Designing an antibody Fv against a secondary thiamine-phosphate synthase enzyme

A glutamate sits on a loop just past a helix in our target, the secondary thiamine-phosphate synthase enzyme from Sphaerobacteraceae. From there, the site runs along the helix to a neighboring strand bearing valines and a lysine. Every structure and outcome here is computed, and none is measured.

Target: MIRTTRVVVKIGGGYEMHDLTELVSGAIAESECRAGIVTVFVSHTTAAVTISEYEPGLIADIGPALERIAPAEIRYRHNALNHDDNAHSHLQSSIIGPSLVVPFDGGRLELGTWQRIVLIDGDTHPRDRQVVIQVMGE

Starting design: VH: EVQLVQSGAEVKKPGESLKISCRGSGYTFTDHWIGWVRQMPGKGLEWMGIINPDSGNARYSPSFQGQVTISADKSINTAYLQWSSLKASDTAMYYCARILHSVSSDPDERPYWGQGTLVTVSS VL: DIQMTQSPSSLSASVGDRVTITCRASQSIINVLNWYQQKPGKTPKLLIYAADDLESGVPSRFSGSGSGTDFTLTISSLQPEDFATYYCQQILQFPNPSFGQGTKVEIK

Modelled complex:
Amino acid sequence: MIRTTRVVVKIGGGYEMHDLTELVSGAIAESECRAGIVTVFVSHTTAAVTISEYEPGLIADIGPALERIAPAEIRYRHNALNHDDNAHSHLQSSIIGPSLVVPFDGGRLELGTWQRIVLIDGDTHPRDRQVVIQVMGE
Amino acid sequence: EVQLVQSGAEVKKPGESLKISCRGSGYTFTDHWIGWVRQMPGKGLEWMGIINPDSGNARYSPSFQGQVTISADKSINTAYLQWSSLKASDTAMYYCARILHSVSSDPDERPYWGQGTLVTVSS
Amino acid sequence: DIQMTQSPSSLSASVGDRVTITCRASQSIINVLNWYQQKPGKTPKLLIYAADDLESGVPSRFSGSGSGTDFTLTISSLQPEDFATYYCQQILQFPNPSFGQGTKVEIK
């Protein structure tokens, strides 16, 4: 059985992180599948999904860490060519990834105690972000 | 058009049983969970529980677990809320609702409410 | 479970006033929040979904804002038909969506 849920998440950019774990758990529970996999996909080039602890210190650390890899305040060809200011967010999304897969069993995600499914948005403006949650299971 | 039509008002005595109904039309009944909401006189809205009409599996809020039975008959597109022994404190308005579990502007995922069933339990 | 706390529990206002109602979640609900209006003896009516999206047919004087844990419903210029009780509801947590306790708006 395959069940797909599409959710629009409103997020402010600027390295906002949102814990999607309850949304994903809810999709599994609604499907009534007992075991399988769930795919989480953000269908945008300037946002990313990953697994992280959802703790205030770590949340505060992620922006500076991503800035060290792809800083917002340098010249990018993308920005010059497209009259845009968010090339860093495109690069950060490409590095982290727009999708992940989590197995579930007993109707529950196989997440460790401190693992959460998080959406990260390094963009410069508030955006509506479509998150696709696809349950494949029995 | 999506509609949820509930059974009529009930006047009962403590200790009596009761089963009230919620009939869905205008959509595929088995595609959506149906929830029940209590509103005691002069009070706010309280979530009671939810059922998948396709599987017949119900989930209850902790306050209502063991207090009521939620069931469905998908052959007649109907969900039920049932008490085995009513108490005076069960006097309330009861709504069925197709309440979204996810955020969407899709008409198929919007909430729809029944008109309510008033249950009065008095000696 | 996620608890929703509304403020104030009641208020009195005059026609034309700007009214602000707040709702706070016990943990982040992202933007997964509905606002309902209920008049005495009537079913709840959806006003706002996804924290700030206006339901079809709802007057533009209603607006919603917020994300995370703090949310606001605003009526920019109160009308006689707006005297009602207003509820927020989180729908993030399946199967236990929860309501705020309600805010009664009365005519002054």
């Amino acid at each position: 059985m395959i069940r797909t849920t599409r959710v629009v998440v409103k997020i402010g950019g600027g390295y906002e992180m949102h814990d999607l774990t309850e949304l994903v758990s809810g999709a599994i529970a609604e499907s009534e599948c007992r075991a399988g996999i769930v795919t989480v996909f953000v269908s945008h080039t300037t946002a990313a999904v990953t697994i992280s602890e959802y703790e205030p210190g770590l949340i505060a650390d992620i922006g500076p860490a991503l800035e060290r890899i792809a800083p917002a305040e340098i010249r990018y060809r993308h920005n010059a060519l497209n009259h845009d200011d968010n090339a860093h967010s495109h690069l950060q999304s490409s590095i982290i990834g727009p999708s992940l897969v989590v197995p579930f069993d007993g109707g529950r995600l196989e997440l460790g105690t401190w693992q959460r499914i998080v959406l990260i948005d390094g963009d410069t403006h508030p955006r509506d972000r479509q998150v696709v949650i696809q349950v494949m299971g029995e | 058009e999506v509609q949820l039509v509930q059974s009529g008002a009930e006047v009962k005595k403590p200790g009596e049983s009761l089963k009230i109904s919620c009939r869905g039309s205008g959509y595929t009944f088995t595609d959506h969970w149906i929830g029940w909401v209590r509103q005691m006189p002069g009070k706010g809205l309280e979530w009671m529980g939810i059922i998948n009409p396709d599987s017949g599996n119900a989930r209850y809020s902790p306050s209502f677990q063991g207090q009521v039975t939620i069931s469905a008959d998908k052959s007649i597109n109907t969900a039920y809320l049932q008490w085995s022994s009513l108490k005076a404190s069960d006097t309330a308005m009861y709504y069925c609702a197709r309440i979204l579990h996810s955020v969407s502007s899709d008409p198929d995922e919007r909430p729809y409410w029944g008109q309510g069933t008033l249950v009065t339990v008095s000696s | 479970d996620i608890q929703m706390t509304q403020s104030p529990s009641s208020l009195s206002a005059s026609v034309g006033d700007r009214v602000t109602i707040t709702c706070r979640a016990s943990q982040s609900i992202i933007n997964v929040l509905n606002w309902y209006q209920q008049k005495p003896g009537k079913t709840p009516k959806l006003l706002i979904y996804a924290a700030d999206d206006l339901e079809s047919g709802v007057p533009s004087r209603f607006s919603g804002s917020g994300s995370g844990t703090d949310f606001t419903l605003t009526i920019s210029s109160l009308q006689p038909e707006d005297f009602a009780t207003y509820y927020c509801q989180q729908i993030l947590q399946f199967p236990n969506p929860s309501f705020g306790q309600g805010t009664k708006v009365e005519i002054k």

Numbering is sequential along each chain. At the start, the binder's CDR-H2 surrounds that glutamate, target Glu32, while CDR-L3 lies against the helix and CDR-L2 pairs with target Lys10. Each variant is made from the best design so far, the template.

1. Heavy-chain Ser55 and Asn57 hydrogen-bond to target Glu32, light-chain Leu92 touches target Glu22 and Leu23, and light-chain Phe94 touches target Ala29 and Glu30. Do heavy-chain Ser55Phe and Asn57Gly with light-chain Leu92Asn and Phe94Ile help or hurt? Result: They hurt predicted binding badly. The variant cannot be placed reliably on the target, so we can only suspect that it sacrifices both hydrogen bonds and helix packing.

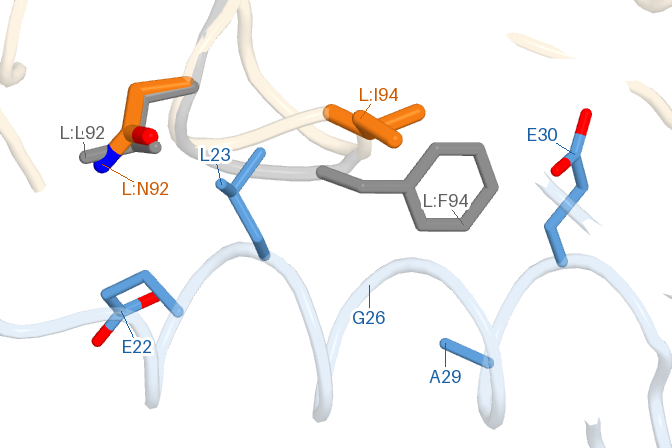
Light-chain Phe94Ile and Leu92Asn are laid onto the template's pose near target Glu22, Leu23, Ala29 and Glu30, with old side chains gray, new ones orange and target residues blue. Here and below, any dashes link polar atoms that lie close in one sampled model; some don't hold up in repeat predictions, and the text doesn't count them.

2. Heavy-chain Ser102 in CDR-H3 grazes target Thr5 and Val7, and light-chain Pro95 in CDR-L3 makes no lasting contact. If the binder carried heavy-chain Ser102Trp and light-chain Pro95Leu, would binding get stronger? Result: Yes, it is predicted to, and this becomes the template. The tryptophan lies against target Thr5, Val7 and Leu23, and the leucine reaches target Ala29. Burying more nonpolar surface probably outweighs a lost hydrogen bond from heavy-chain Trp33, though we cannot credit either mutation alone.

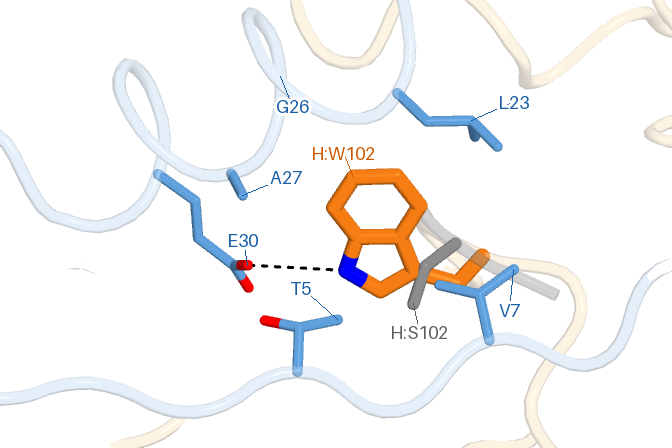
Heavy-chain Ser102Trp is shown with target Thr5, Val7, Leu23 and Glu30.

3. Now replace that tryptophan, along with heavy-chain Ser55 and His101, which hydrogen-bond to target Glu32 and Glu30 respectively, and light-chain Asp53, which pairs with target Lys10. Which binds more tightly, the template or a variant with heavy-chain Ser55His, His101Ile and Trp102Leu plus light-chain Asp53Gln? Result: The template, by a wide predicted margin. No trustworthy pose emerges, but giving up a large ring, a charge and polar partners together is plausibly too costly.

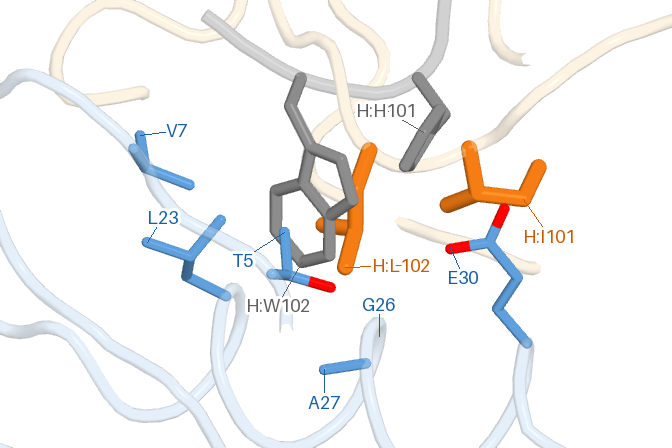
Heavy-chain Trp102Leu and His101Ile appear with target Thr5, Val7, Leu23 and Glu30.

4. Heavy-chain Asn52 in CDR-H2 hydrogen-bonds to target Glu32, while light-chain Gln27 in CDR-L1 brushes target Glu22. Do heavy-chain Asn52Arg and light-chain Gln27His help or hurt? Result: They hurt modelled binding. The arginine forms a salt bridge with target Glu32 and bonds to the backbone of target Glu30, while the histidine finds no steady partner. These contacts do not explain the decline.

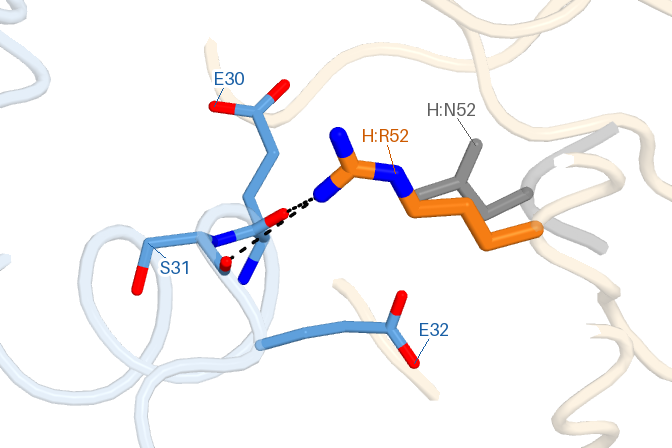
Heavy-chain Asn52Arg is drawn beside target Glu30, Ser31 and Glu32.

5. Light-chain Leu92 rests on target Glu22 and Leu23 in the helix. Would light-chain Leu92Tyr strengthen binding? Result: No, predicted binding stays about the same, and the template is unchanged. Tyrosine keeps the packing and adds a hydrogen bond to the backbone of target Asp19, which may only repay the cost of taking its hydroxyl out of water.

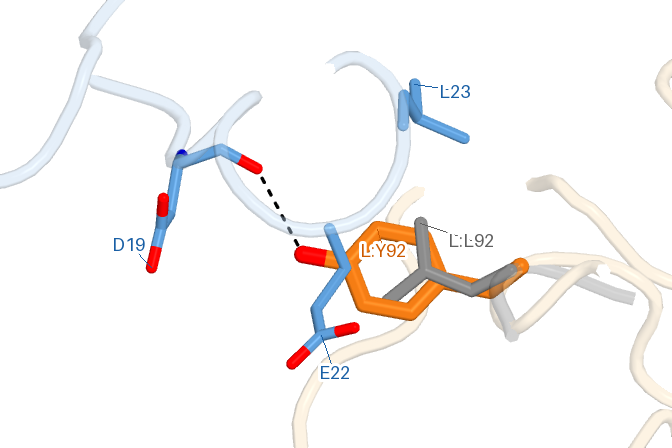
Light-chain Leu92Tyr is shown with target Asp19, Glu22 and Leu23.

6. Heavy-chain Asn52 and Ser55 both hydrogen-bond to target Glu32. Compare heavy-chain Asn52His plus Ser55Lys with the template: which binds more tightly? Result: The template is predicted to, by far. Both new side chains touch the glutamate without bonding to it, and heavy-chain Asn57 loses its bond too. Well-placed donors seem to matter more here than a nearby positive charge.

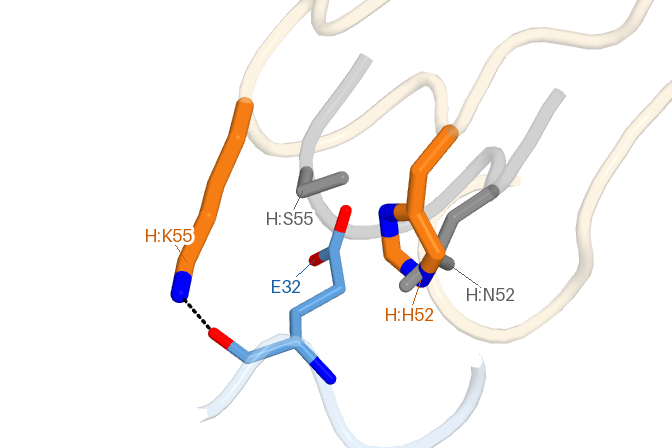
Heavy-chain Asn52His and Ser55Lys appear beside target Glu32.

7. Heavy-chain Asn57 bonds to target Glu32, whereas heavy-chain Val103 in CDR-H3 has no regular partner. Do heavy-chain Asn57Thr and Val103Ile help or hurt? Result: Neither, as computed, so they are not carried forward. Threonine preserves the hydrogen bond and isoleucine remains unengaged, which probably explains why so little changes.

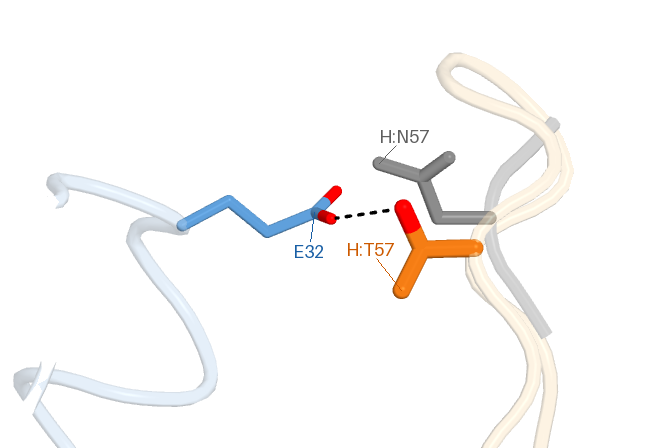
Heavy-chain Asn57Thr is drawn with target Glu32.

8. Heavy-chain Asn57 holds target Glu32, heavy-chain Ser105 has no stable contact, and light-chain Leu92 and Phe94 lie along the helix, the latter now on target Gly26 and Glu30. Would heavy-chain Asn57Lys and Ser105Phe with light-chain Leu92Tyr and Phe94Asn strengthen binding? Result: No, it is expected to weaken instead. The new phenylalanine touches target Val8, and the tyrosine and asparagine bond to the backbone at target Asp19 and Gly26. However, lysine makes no hydrogen bond to target Glu32, and the aromatic packing on target Glu30 disappears. Either loss could be responsible.

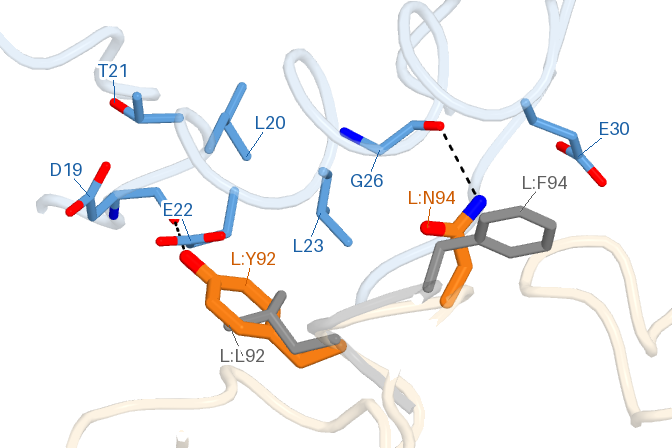
Light-chain Leu92Tyr and Phe94Asn appear with target Asp19, Glu22, Leu23, Gly26 and Glu30.

9. Light-chain Leu95 sits against target Ala29. Which binds more tightly, the light-chain Leu95Phe variant or the template? Result: The template does, in the prediction. Phenylalanine touches the same alanine, but heavy-chain His101 loses its hydrogen bond to target Glu30, even as backbone bonds appear elsewhere. The bulkier ring may shift how the binder sits.

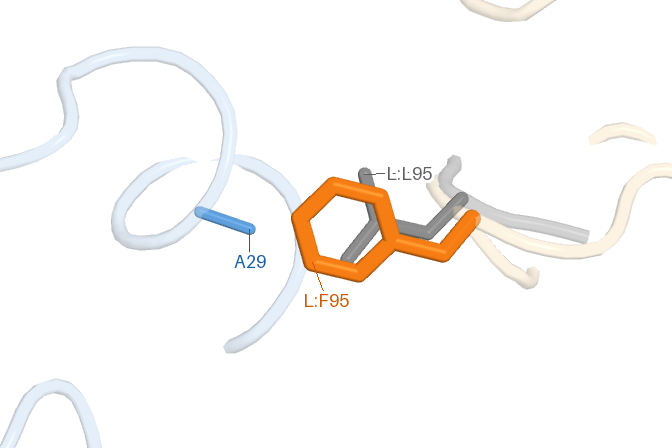
Light-chain Leu95Phe is shown beside target Ala29.

10. Heavy-chain Ser105 in CDR-H3 lacks a steady partner, and light-chain Asn31 in CDR-L1 skims target Val8, Val9 and Lys10. Do heavy-chain Ser105Glu and light-chain Asn31Val help or hurt? Result: They hurt predicted binding. Valine leans on target Lys10, light-chain Ile30 leaves target Val9, and the new glutamate holds nothing. Perhaps the strand prefers a polar neighbor, or added negative charge is unwelcome near this acidic site.

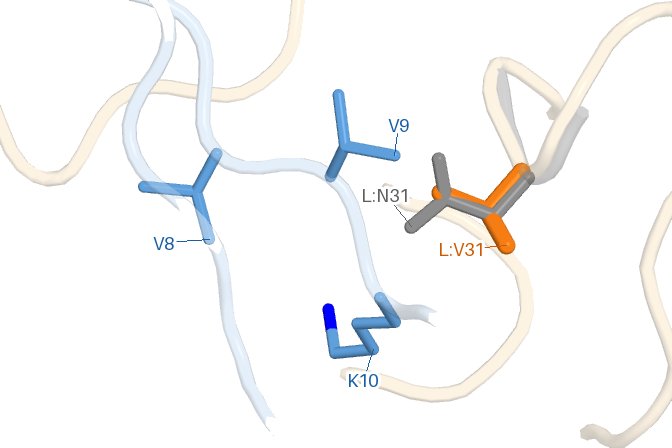
Light-chain Asn31Val is drawn with target Val8, Val9 and Lys10.

11. Heavy-chain Ser55 and Asn57 bond to target Glu32, while light-chain Leu92 and Leu95 rest on the helix. If the binder carried heavy-chain Ser55Arg and Asn57Ser with light-chain Leu92Pro and Leu95Phe, would binding get stronger? Result: No, it is predicted to weaken sharply. The pose is too uncertain to read contacts from. Proline may distort CDR-L3, and the phenylalanine is already unfavorable on its own.

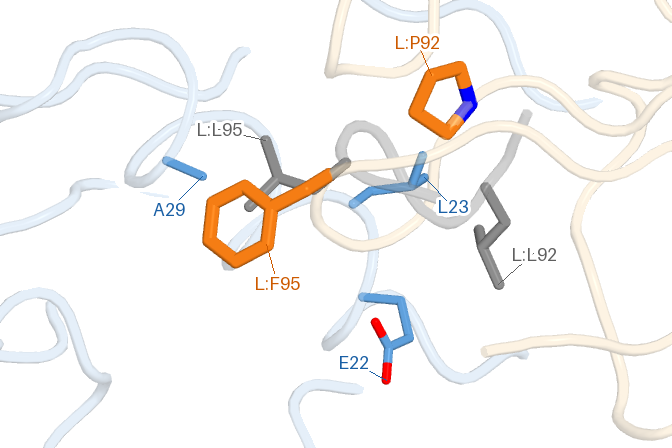
Light-chain Leu92Pro and Leu95Phe are laid onto the template's pose near target Glu22, Leu23 and Ala29.

12. Take the same partners of target Glu32, along with light-chain Leu92 on the helix and light-chain Val32 in CDR-L1, which scarcely reaches target Leu23. Which binds more tightly, the template or a variant with heavy-chain Ser55Arg and Asn57His plus light-chain Val32Phe and Leu92Tyr? Result: The variant is predicted to, and it becomes the template. Phenylalanine spans target Val7, Val9 and Leu23, and tyrosine again bonds to the backbone of target Asp19. Histidine keeps a hydrogen bond to target Glu32, while arginine only lies against it. Light-chain Asn31 gains a bond to the backbone of target Lys10, and heavy-chain His101 releases target Glu30. Covering the hydrophobic patch between strand and helix is an attractive explanation, but that mutation is not isolated.

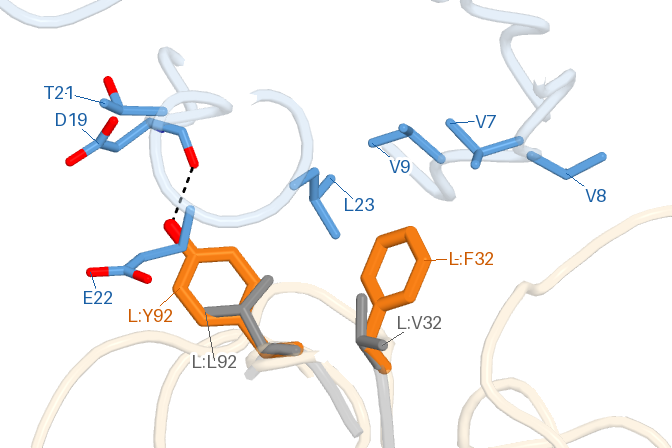
Light-chain Leu92Tyr and Val32Phe appear with target Val7, Val9, Asp19, Glu22 and Leu23.

13. Heavy-chain Val103 now brushes target Arg6, Val7 and Val8 on the strand. Does heavy-chain Val103Thr help or hurt? Result: It helps predicted binding and joins the template. Threonine settles against target Val8 and hydrogen-bonds to its backbone, while light-chain Gln27 and Gln93 gain bonds to target Glu22. Threonine has nearly valine's shape, so the likely advantage is a hydroxyl that satisfies the strand's exposed backbone.

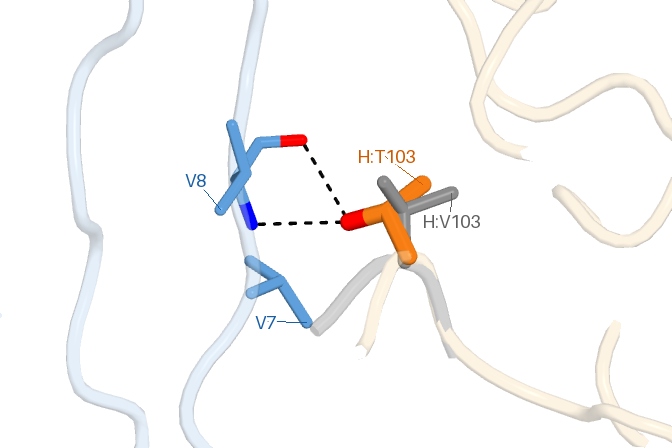
Heavy-chain Val103Thr is shown with target Val7 and Val8.

14. Light-chain Phe32 covers target Val7, Val9 and Leu23. Would light-chain Phe32Tyr make binding stronger? Result: No, computed binding weakens. Tyrosine bonds to the backbone of target Val8 but gives up packing on target Val7 and Val9, and light-chain Asn31 and Gln27 lose bonds to target Val8 and Glu22. Satisfying this hydroxyl seems to pull the ring off the hydrophobic patch.

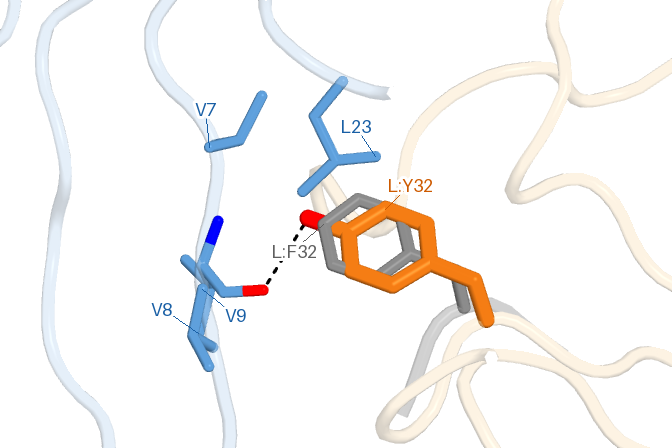
Light-chain Phe32Tyr is drawn with target Val7, Val8, Val9 and Leu23.

15. Heavy-chain Arg55 touches target Glu32, heavy-chain Thr103 bonds to target Val8, light-chain Phe32 covers the patch, and light-chain Ala50 in CDR-L2 grazes target Lys10. Compare heavy-chain Arg55Lys and Thr103Pro plus light-chain Phe32Leu and Ala50Val with the template: which binds more tightly? Result: The template, by a large predicted margin. Lysine still touches the glutamate, and valine finds no lasting contact. Proline meets target Val7 without a hydrogen bond, leucine reaches only target Val9 and Leu23, and light-chain Asn31 loses its backbone bonds. Together the mutations probably loosen the hold on the strand.

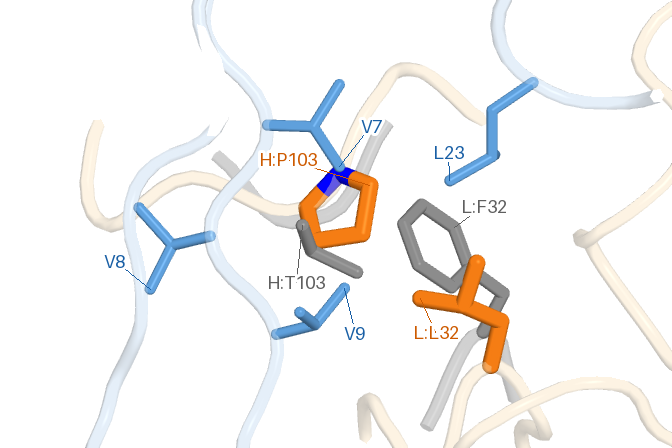
Light-chain Phe32Leu and heavy-chain Thr103Pro appear with target Val7, Val8, Val9 and Leu23.

16. Heavy-chain Thr103 bonds to target Val8, and light-chain Phe94 lies over target Gly26 and Glu30. Do heavy-chain Thr103Leu and light-chain Phe94Arg help or hurt? Result: They hurt modelled binding. Leucine hardly reaches target Val8. Arginine forms a salt bridge with target Glu30, but heavy-chain Trp102 loses its contacts with that residue and target Ala27. The charge pair apparently cannot repay the lost packing and hydrogen bonds.

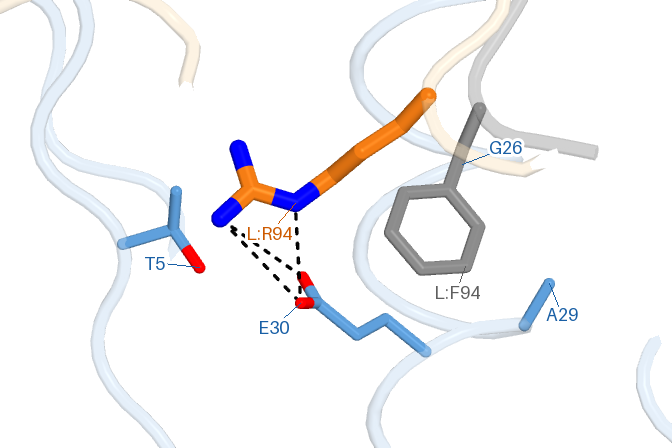
Light-chain Phe94Arg is shown with target Thr5, Gly26, Ala29 and Glu30.

The best design is variant 13, predicted to bind far better than the start. It carries heavy-chain Ser55Arg, Asn57His, Ser102Trp and Val103Thr with light-chain Val32Phe, Leu92Tyr and Pro95Leu.

Final design: VH: EVQLVQSGAEVKKPGESLKISCRGSGYTFTDHWIGWVRQMPGKGLEWMGIINPDRGHARYSPSFQGQVTISADKSINTAYLQWSSLKASDTAMYYCARILHWTSSDPDERPYWGQGTLVTVSS VL: DIQMTQSPSSLSASVGDRVTITCRASQSIINFLNWYQQKPGKTPKLLIYAADDLESGVPSRFSGSGSGTDFTLTISSLQPEDFATYYCQQIYQFLNPSFGQGTKVEIK

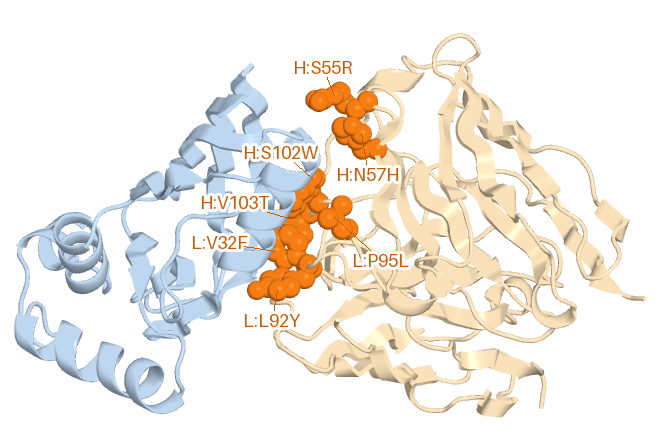
The final complex has the target in pale blue, the binder in pale orange, and side chains that differ from the start as orange spheres.

So what does this target want? The predictions favor aromatic rings bridging its strand and helix, as heavy-chain Trp102 and light-chain Phe32 do, beside small polar side chains that bond to the strand's backbone, namely heavy-chain Thr103 and light-chain Asn31. Along the helix they favor light-chain Phe94 and Leu95, with leucine or tyrosine at light-chain position 92. Target Glu32 is best served by hydrogen-bond donors at heavy-chain positions 52 and 57, while light-chain Asp52 and Asp53 supply the countercharge for target Lys10.

The predictions disfavor a hydroxyl on light-chain Phe32 and phenylalanine at light-chain position 95. With less certainty, since those mutations come in groups, they also warn against stripping hydrogen bonds from target Glu32 or trading a well-fitted side chain for a positive charge simply because a glutamate is near.